# Antibody substitutions against an acidic face of acyl carrier protein

A glutamate near the end of the target's first helix lay at the heart of the site, flanked by other acidic residues and a short loop. The target was acyl carrier protein from Bacteria candidate phyla, and the binder was an antibody Fv. Binding was never measured; every structure and outcome here came from a predictive model.

Target sequence: MASIEERVRDLVIEQLGVKPEDVTPEASFIDDLGADSLDTVELVMAFEEAFDLEIPDEDAEKMVTVGDAVKYLESRQTS

Starting design: VH: QVQLKQSGPGLVQPSQSLSITCTVSGFSLTSANVHWVRQSPGKGLEWLGVIKRKGKTDYNTPFTSRLSINKDNSKSQVFFKMNSLQSNDTAIYYCARSGGLGELGLGYWGQGTLVTVSA VL: DILLTQSPVILSVSPGERVSFSCRASQSVERYLHWYQQRTNGSPRLLIKYASELVDGIPSRFSGSGSGTDFTLSINSVESEDIADYYCQQSYSDPWTFGAGTKLELK

Predicted structure:
């Protein structure tokens, strides 16, 4: 089974069309991975669908790096 | 359901061009990437290139000078064109899409188009 | 380009036997290694994604393992419908590459 980090990384690679080797926890979606505003919206929608949850806009705005997204999604898996 | 259906000529003369149309259904070309792979007795399965959801293309290096991939999102069609075919280009040509969100594996394939380059 | 070396070239087994297919990469592809089945006159069929994740609709007798450079596809009890060619493919770096395949046949 893929970890949350692995699943996030895979989504980022597919949605942004970047190489796996470039997708590190420190990578910024905009500055390092070349995402535009439409890309960030679509990426958030992909996270919502893949993890079956809603991400409020204010939380989405705090997701600057891949690591930010991983930490957010991990925190939402607490049961 | 996701489907990719291929057309195009089966017999091509040497030095001529190959054109194949891949018509998709069950998904939008604006939300997925479409890859092209060929299979020949001499080289097996060979990745040729991709057209990404936003329209950018990447081609395998040996084919960059003679391969062109385009699409029409509104018609759900991807167009494959390769110029200057020779006998070693005889192969089955496939279009294929990844299997879902965040998945790089090719989960959906067209039926293949056999292309024979005659003498 | 990343070379994928599959071994053996041909596997001959009896129904019900366990079989394993090997794929070795010339450099690490992490877990971005996928396995396909291709029956005669058919298109490739994705079996295992990301080294070990079974694709929906694929029988549970199929499994995958490995990471980095060494990967294995296994069928724990071969059935006659499993007669096919099997390929590995890496999606770690461009260009994507395939192994040369392993043919599974019945004795």
């Amino acid at each position: 089974m893929a970890s949350i980090e692995e699943r996030v990384r895979d989504l980022v690679i597919e949605q942004l069309g970047v190489k796996p080797e470039d997708v590190t926890p420190e990578a910024s979606f905009i500055d390092d991975l070349g995402a535009d505003s439409l890309d960030t919206v679509e990426l958030v929608m992909a996270f919502e669908e893949a993890f079956d949850l809603e991400i409020p806009d204010e939380d989405a705005e705090k997701m600057v790096t891949v690591g930010d997204a991983v930490k957010y999604l991990e925190s939402r898996q607490t049961s | 359901q996701v489907q990719l259906k291929q057309s195009g000529p089966g017999l091509v003369q040497p030095s001529q061009s190959l054109s194949i149309t891949c018509t998709v259904s069950g998904f939008s070309l604006t939300s997925a990437n479409v890859h092209w792979v060929r299979q020949s007795p001499g080289k097996g399965l060979e990745w040729l290139g991709v057209i990404k959801r936003k329209g950018k293309t990447d081609y395998n290096t040996p084919f960059t000078s003679r391969l062109s991939i385009n699409k029409d999102n509104s018609k759900s069609q991807v167009f494959f064109k390769m110029n200057s075919l020779q006998s070693n280009d005889t192969a089955i040509y496939y279009c294929a899409r990844s299997g879902g969100l965040g998945e790089l594996g090719l989960g959906y394939w067209g039926q293949g188009t056999l292309v024979t380059v005659s003498a | 380009d990343i070379l994928l070396t599959q071994s053996p070239v041909i596997l001959s087994v009896s129904p019900g036997e366990r079989v394993s297919f090997s794929c070795r990469a010339s450099q690490s592809v992490e877990r971005y290694l996928h396995w396909y089945q291709q029956r005669t006159n058919g298109s490739p069929r994705l079996l295992i994604k990301y080294a070990s994740e079974l694709v929906d609709g694929i029988p549970s007798r199929f499994s995958g393992s490995g990471s980095g450079t060494d990967f294995t596809l296994s069928i724990n009890s071969v059935e006659s419908e499993d007669i096919a060619d099997y390929y590995c493919q890496q999606s770690y770096s461009d260009p994507w590459t395939f192994g040369a395949g392993t043919k599974l046949e019945l004795k």

Numbering runs sequentially along each chain. H: and L: mark the binder's heavy and light chains, and target residues have no prefix.

Initially, CDR-H3 hydrogen-bonded to that glutamate, Glu14, while basic CDR-H2 residues reached Gly17, Asp39 and Glu42. The light chain met Glu6, Arg9, Asp10 and Pro20. Each variant was made from the best design so far, called the parent.

## Variant 1: H:Lys52 to Tyr, H:Lys54 to Arg, L:Asp94 to Trp

These substitutions improved predicted binding and were carried forward. In CDR-H2, H:Tyr52 packed against Gly17 instead of hydrogen-bonding to its backbone, and H:Arg54 formed salt bridges with Asp36, Asp39 and Glu42, where lysine had reached only Asp39. In CDR-L3, L:Trp94 covered Lys19 and Pro20, replacing an unengaged aspartate. The pose also shifted, and no substitution could be credited alone.

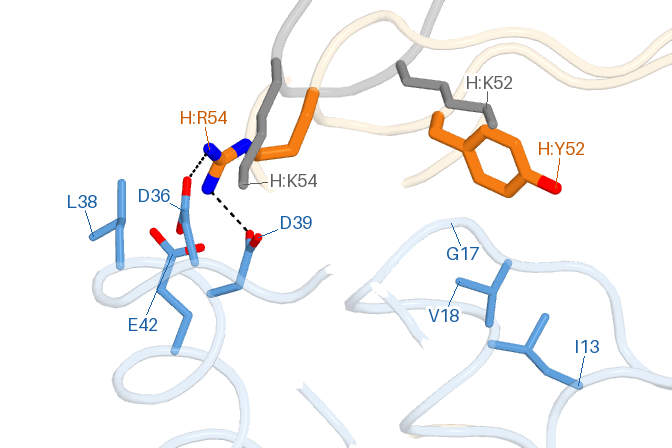
H:Lys54 to Arg and H:Lys52 to Tyr, with old side chains gray, new ones orange, and target residues including Gly17 and Asp39 blue. In every panel, a dashed line is a polar contact in that particular model; the text counts only contacts that most of the models share.

## Variant 2: L:Arg31 to Lys, L:Glu53 to His

This pair was expected to hurt. In CDR-L1, lysine lost the arginine's packing and salt bridge with Glu6, probably the main cost despite the conserved charge. L:His53 moved a CDR-L2 hydrogen bond from the backbone of Ala2 to that of Met1.

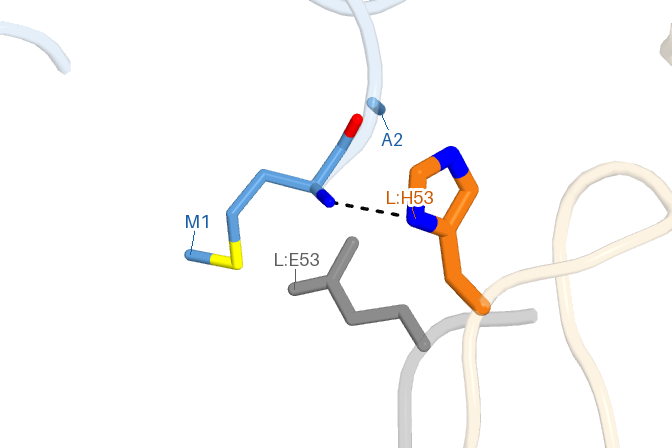
L:Glu53 to His, with Met1 and Ala2.

## Variant 3: H:Arg54 to Pro, H:Lys56 to Gly, L:Ser93 to Ala

By the model, this variant was much less likely to bind, and it could not be placed reliably. H:Arg54 had engaged the acidic cluster and H:Lys56 the Gly17 backbone, whereas L:Ser93 was peripheral. Lost positive charge or a distorted CDR-H2 may have been responsible.

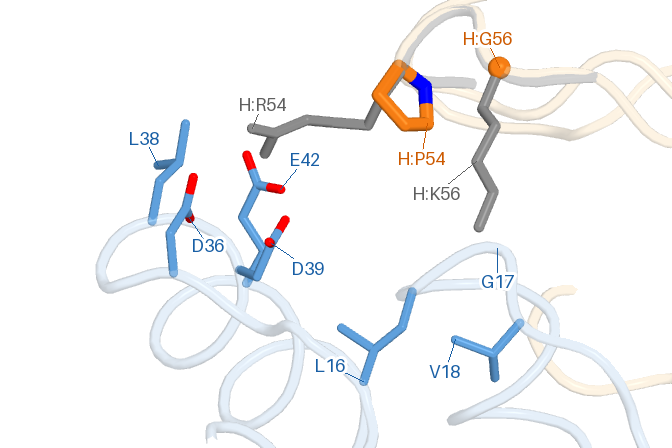
H:Arg54 to Pro and H:Lys56 to Gly, overlaid on the parent's pose with Gly17 and Asp39.

## Variant 4: H:Leu101 to Tyr, H:Leu104 to Ser, L:Ser93 to Asp

Predicted binding was sharply reduced. In CDR-H3, H:Tyr101 added Ala46 to the leucine's Glu49 contact, while H:Ser104 gave up packing against Asp10 and Ile13. L:Asp93 gained a salt bridge with Lys19, but the pose shifted and hydrogen bonds to Glu14, Gln15 and Gly17 disappeared, perhaps outweighing it.

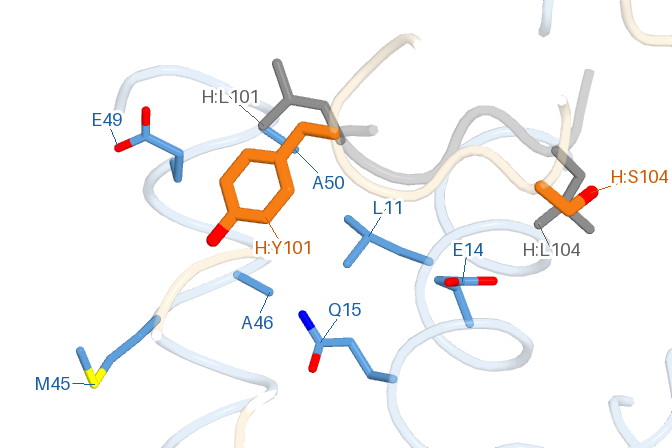
H:Leu101 to Tyr and H:Leu104 to Ser, with Glu14, Ala46 and Glu49.

## Variant 5: H:Arg54 to Lys, L:Ser91 to Ala, L:Trp94 to Asp

This combination gave a poorer predicted binder. H:Lys54 reached only Asp39, L:Asp94 gained a Lys19 salt bridge but left Pro20, and L:Ala91 remained marginal. The two reversions suggested that arginine's broad charged group, tryptophan's large ring, or both suited the site.

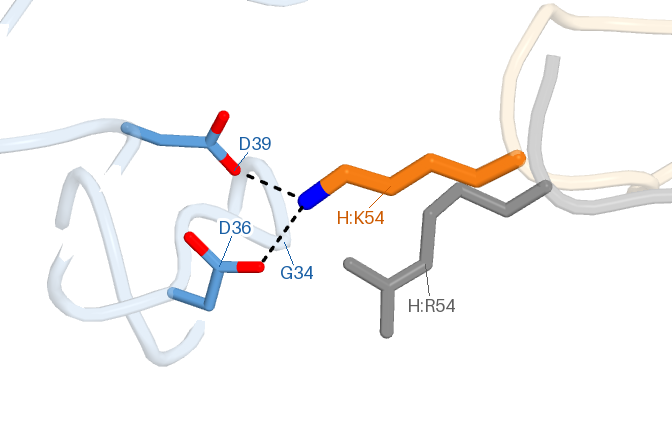
H:Arg54 to Lys near Asp36 and Asp39, with the parent overlaid on the variant's pose.

## Variant 6: H:Gly99 to Gln, L:Trp96 to Tyr

The pair was predicted to be helpful, and this variant became the parent. Neither position, in CDR-H3 and CDR-L3, held a steady target contact before or after. The effect may have been indirect: H:Leu101 gained packing against Leu11, and H:Leu104 exchanged Ile13 for Glu14.

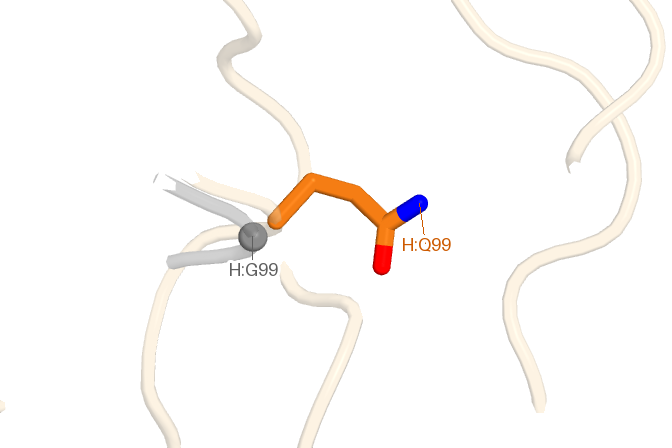
H:Gly99 to Gln, with no target residue close enough to draw.

## Variant 7: H:Gly102 to Ser, H:Glu103 to Lys, L:Tyr92 to Met

These changes were expected to hurt badly, and no dependable pose emerged. H:Gly102 had only grazed Arg7 and Leu11, H:Glu103 had lacked a steady partner, and L:Tyr92 had bonded to Arg9 through its backbone. Those contacts did not explain so large a loss.

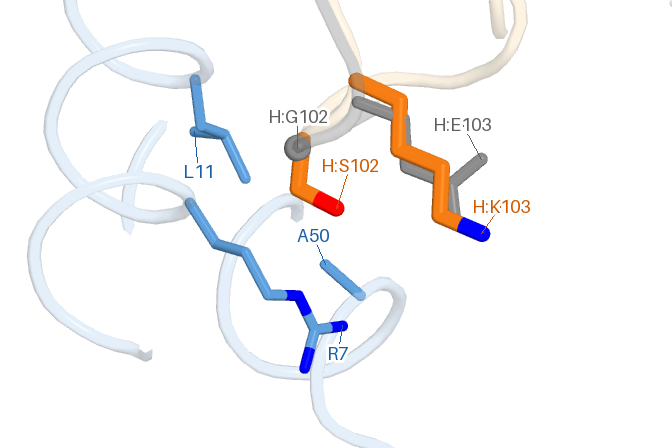
H:Gly102 to Ser and H:Glu103 to Lys, with Arg7, Leu11 and Ala50.

## Variant 8: H:Leu101 to Tyr, L:Ser93 to Glu

Predicted binding was reduced. Leucine had nestled among Leu11, Ala46, Glu49 and Ala50, but tyrosine kept only the last two, suggesting a poorer fit in this parent. L:Glu93 stayed as peripheral as the serine.

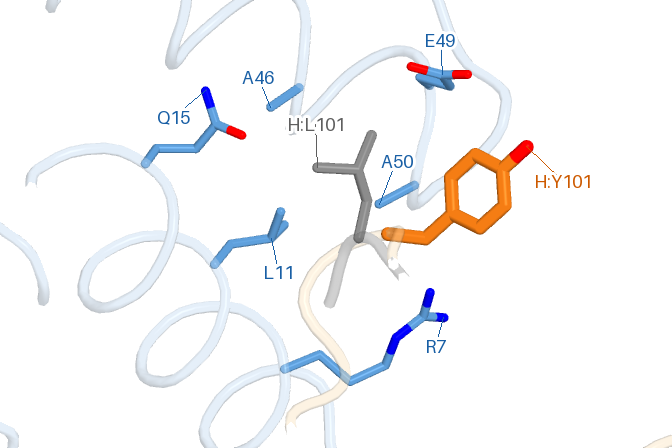
H:Leu101 to Tyr, with Leu11, Ala46, Glu49 and Ala50.

## Variant 9: H:Asn33 to Asp, H:Leu104 to Val, L:Glu53 to Thr

The result was a far poorer predicted binder. In CDR-H1, H:Asp33 replaced a hydrogen bond to the Glu14 backbone with a negative charge beside that glutamate, a likely source of repulsion. H:Arg53 also switched from Gln15 and Glu42 to Glu14. H:Val104 kept the leucine's partners, and L:Thr53 stayed against Met1.

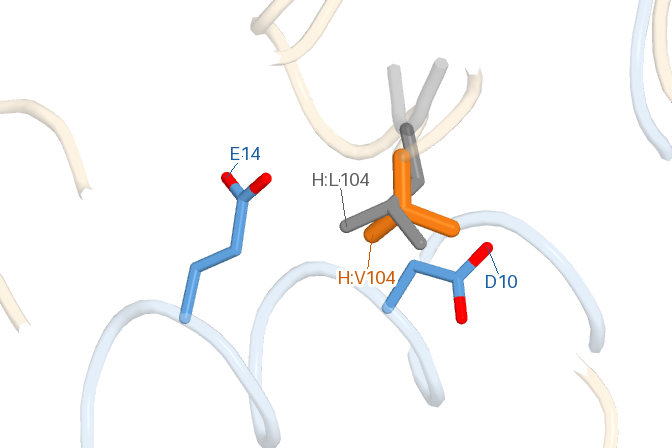
H:Leu104 to Val, with Asp10 and Glu14.

## Variant 10: H:Leu104 to Thr, L:Tyr92 to Ala, L:Ser93 to Asp

Together these were predicted to be very harmful. H:Thr104 hydrogen-bonded to Asp10 but stopped packing against Glu14, which also lost its bond to H:Ser98. L:Ala92 preserved the backbone bond to Arg9, while L:Asp93 sat near Glu21, possibly adding repulsion.

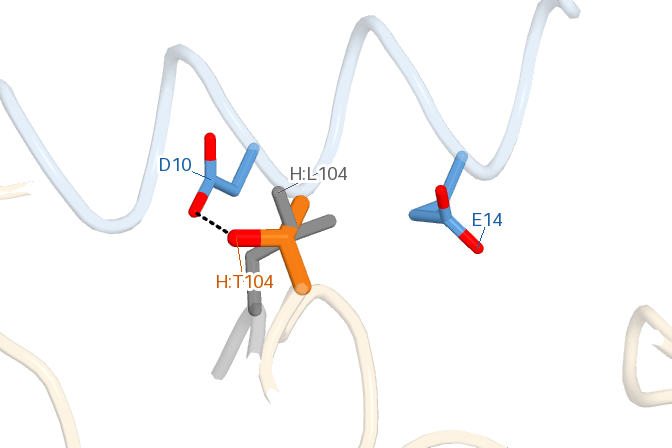
H:Leu104 to Thr, with Asp10 and Glu14.

## Variant 11: H:Tyr52 to Arg, H:Ser98 to Thr, L:Tyr92 to Arg

The model made this variant much less likely to bind. H:Arg52 stayed against Gly17 and added a bond to its backbone, but H:Thr98 lost the hydrogen bond to Glu14. L:Arg92 approached Arg9, suggesting that positive charge can be repelled locally even on an acidic target.

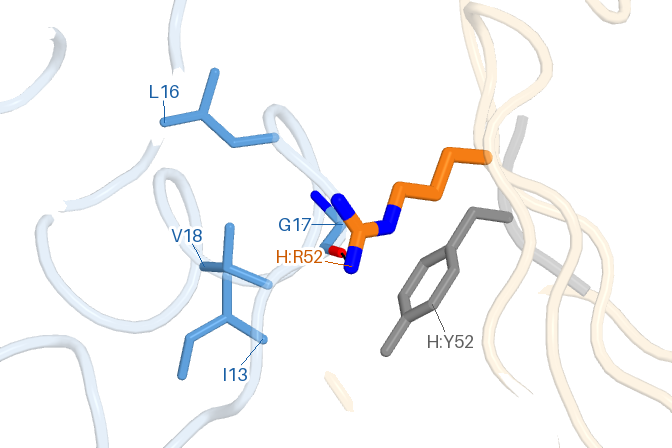
H:Tyr52 to Arg, with Gly17 and Val18.

## Variant 12: H:Leu101 to Phe, H:Leu104 to Phe

Two phenylalanines in CDR-H3 greatly reduced predicted binding. H:Phe101 retained only Glu49 of the leucine's partners, and H:Phe104 exchanged Glu14 for Ile13. The rigid rings apparently fitted less well, despite a new salt bridge between H:Glu103 and Arg7.

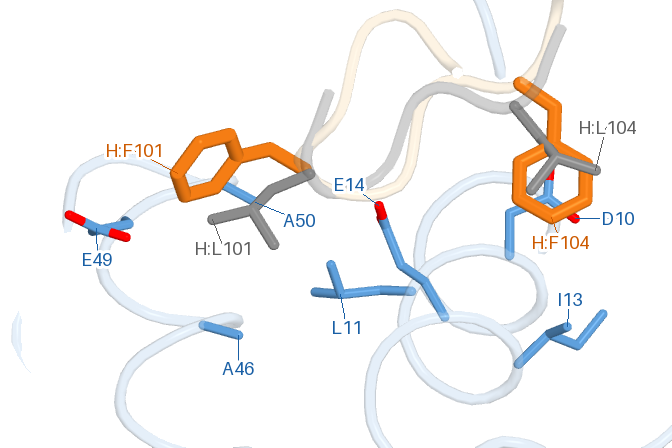
H:Leu101 to Phe and H:Leu104 to Phe, with Asp10, Ile13 and Glu49.

## Variant 13: H:Tyr52 to Ser, H:Asp58 to Tyr, H:Gly102 to Ser

Predicted binding was essentially unchanged, so the parent stayed. H:Ser52 nearly lost touch with Gly17, while H:Tyr58 and H:Ser102 turned glancing contacts into packing against Lys19 and Leu11, respectively. Gains and losses may have cancelled.

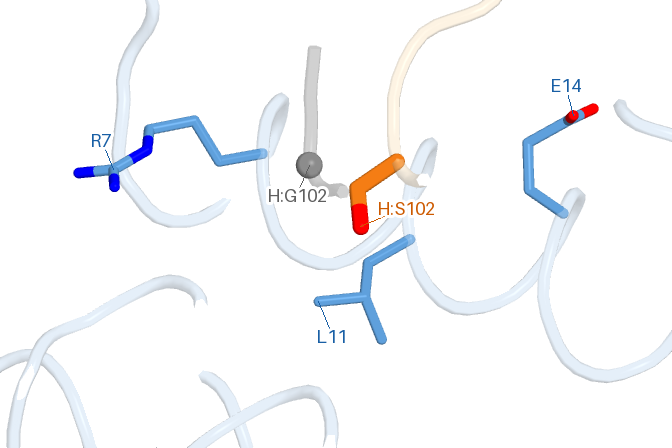
H:Gly102 to Ser, with Arg7, Leu11 and Glu14.

## Variant 14: H:Gly102 to Val, L:Tyr32 to Leu, L:Ser91 to Asp

This set was expected to hurt severely. H:Val102 settled against Leu11 and Ala50 as H:Leu101 lost Leu11, and L:Leu32 kept the tyrosine's partners. L:Asp91 gained a backbone bond to Arg9 but lay near Asp10, and L:Glu30 approached Glu6, so repulsion plausibly contributed.

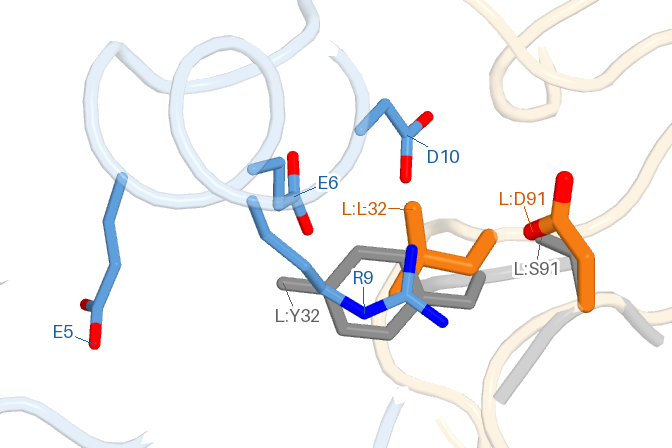
L:Tyr32 to Leu and L:Ser91 to Asp, with Glu6, Arg9 and Asp10.

## Variant 15: H:Leu101 to Tyr, H:Leu104 to Ser, L:Val29 to Ile

This variant was more likely to bind, by the model, and became the parent. H:Ser104 replaced hydrophobic packing with a hydrogen bond to Asp10, a natural partner for a hydroxyl. H:Tyr101 merely brushed Leu11 and Glu14, and L:Ile29 in CDR-L1, like the valine, made no steady contact.

The same heavy-chain pair had fared badly in variant 4. The difference could reflect the absence of L:Asp93, the presence of L:Ile29, or the substitutions inherited from variant 6.

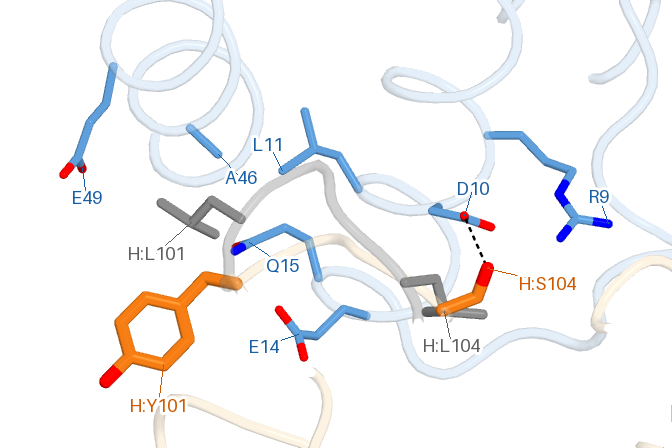
H:Leu101 to Tyr and H:Leu104 to Ser, with Asp10, Leu11 and Glu14.

## Variant 16: H:Tyr52 to Arg, L:Arg31 to Asn, L:Tyr32 to Leu

Predicted binding was greatly reduced, leaving the pose uncertain. H:Tyr52 had covered Gly17 and Val18, L:Arg31 had paired with Glu6, and L:Tyr32 had hydrogen-bonded to Arg9. Removing both a charge and a hydroxyl may have loosened CDR-L1's hold on the helix.

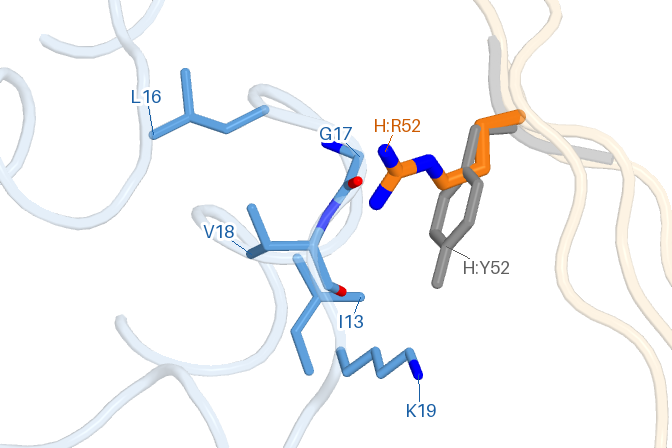
H:Tyr52 to Arg, overlaid on the parent's pose with Gly17 and Val18.

## Variant 17: H:Gly102 to Lys, L:Tyr32 to Asp, L:Tyr50 to Ile

This was a much poorer predicted binder, with no trustworthy placement. The H:Gly102 backbone had hydrogen-bonded to Glu14, L:Tyr32 to Arg9, and L:Tyr50 to Asp10. Lysine may have crowded CDR-H3, and the other replacements removed two rings that had lain against Glu6.

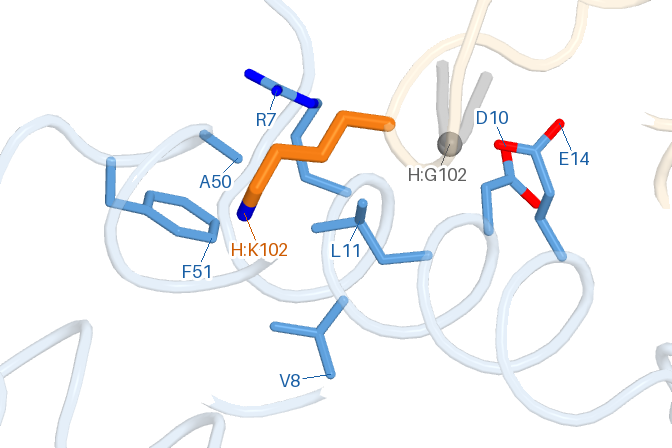
H:Gly102 to Lys, overlaid on the parent's pose with Asp10, Leu11 and Glu14.

## The final design

Variant 15 was the best overall, a far better predicted binder than the start. It carried H:Tyr52, H:Arg54 and L:Trp94 from variant 1, H:Gln99 and L:Tyr96 from variant 6, and its own H:Tyr101, H:Ser104 and L:Ile29.

Final sequence: VH: QVQLKQSGPGLVQPSQSLSITCTVSGFSLTSANVHWVRQSPGKGLEWLGVIYRRGKTDYNTPFTSRLSINKDNSKSQVFFKMNSLQSNDTAIYYCARSQGYGESGLGYWGQGTLVTVSA VL: DILLTQSPVILSVSPGERVSFSCRASQSIERYLHWYQQRTNGSPRLLIKYASELVDGIPSRFSGSGSGTDFTLSINSVESEDIADYYCQQSYSWPYTFGAGTKLELK

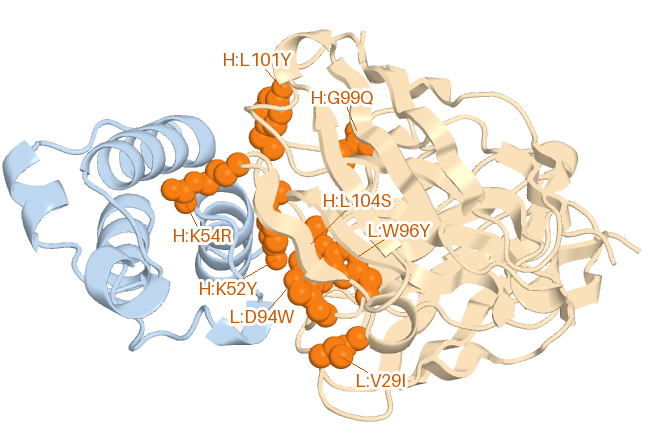
The final complex, with the target pale blue, the binder pale orange and substituted side chains as orange spheres.

## What this target wants from a binder

The predictions favored arginines facing the target's carboxylates: H:Arg54 at Asp39, L:Arg31 at Glu6 and the never-substituted H:Arg53 at Glu42. Along the first helix, the preferred design used L:Tyr32 and L:Tyr50 for both packing and hydrogen bonds, the small hydroxyl of H:Ser104 at Asp10, and neutral H:Asn33 and the H:Gly102 backbone at Glu14. From Gly17 to Pro20, it used a hydrogen bond from H:Lys56 and aromatic cover from L:Trp94 and H:Tyr52, although the latter was replaceable in one combination.

The predictions disfavored variants that put acids near Asp10, Glu14 or Glu21, arginine near Arg9, or phenylalanines at both H:101 and H:104. Because substitutions always came in groups, these preferences remained inferences, and those in CDR-H3 appeared especially dependent on the rest of the design.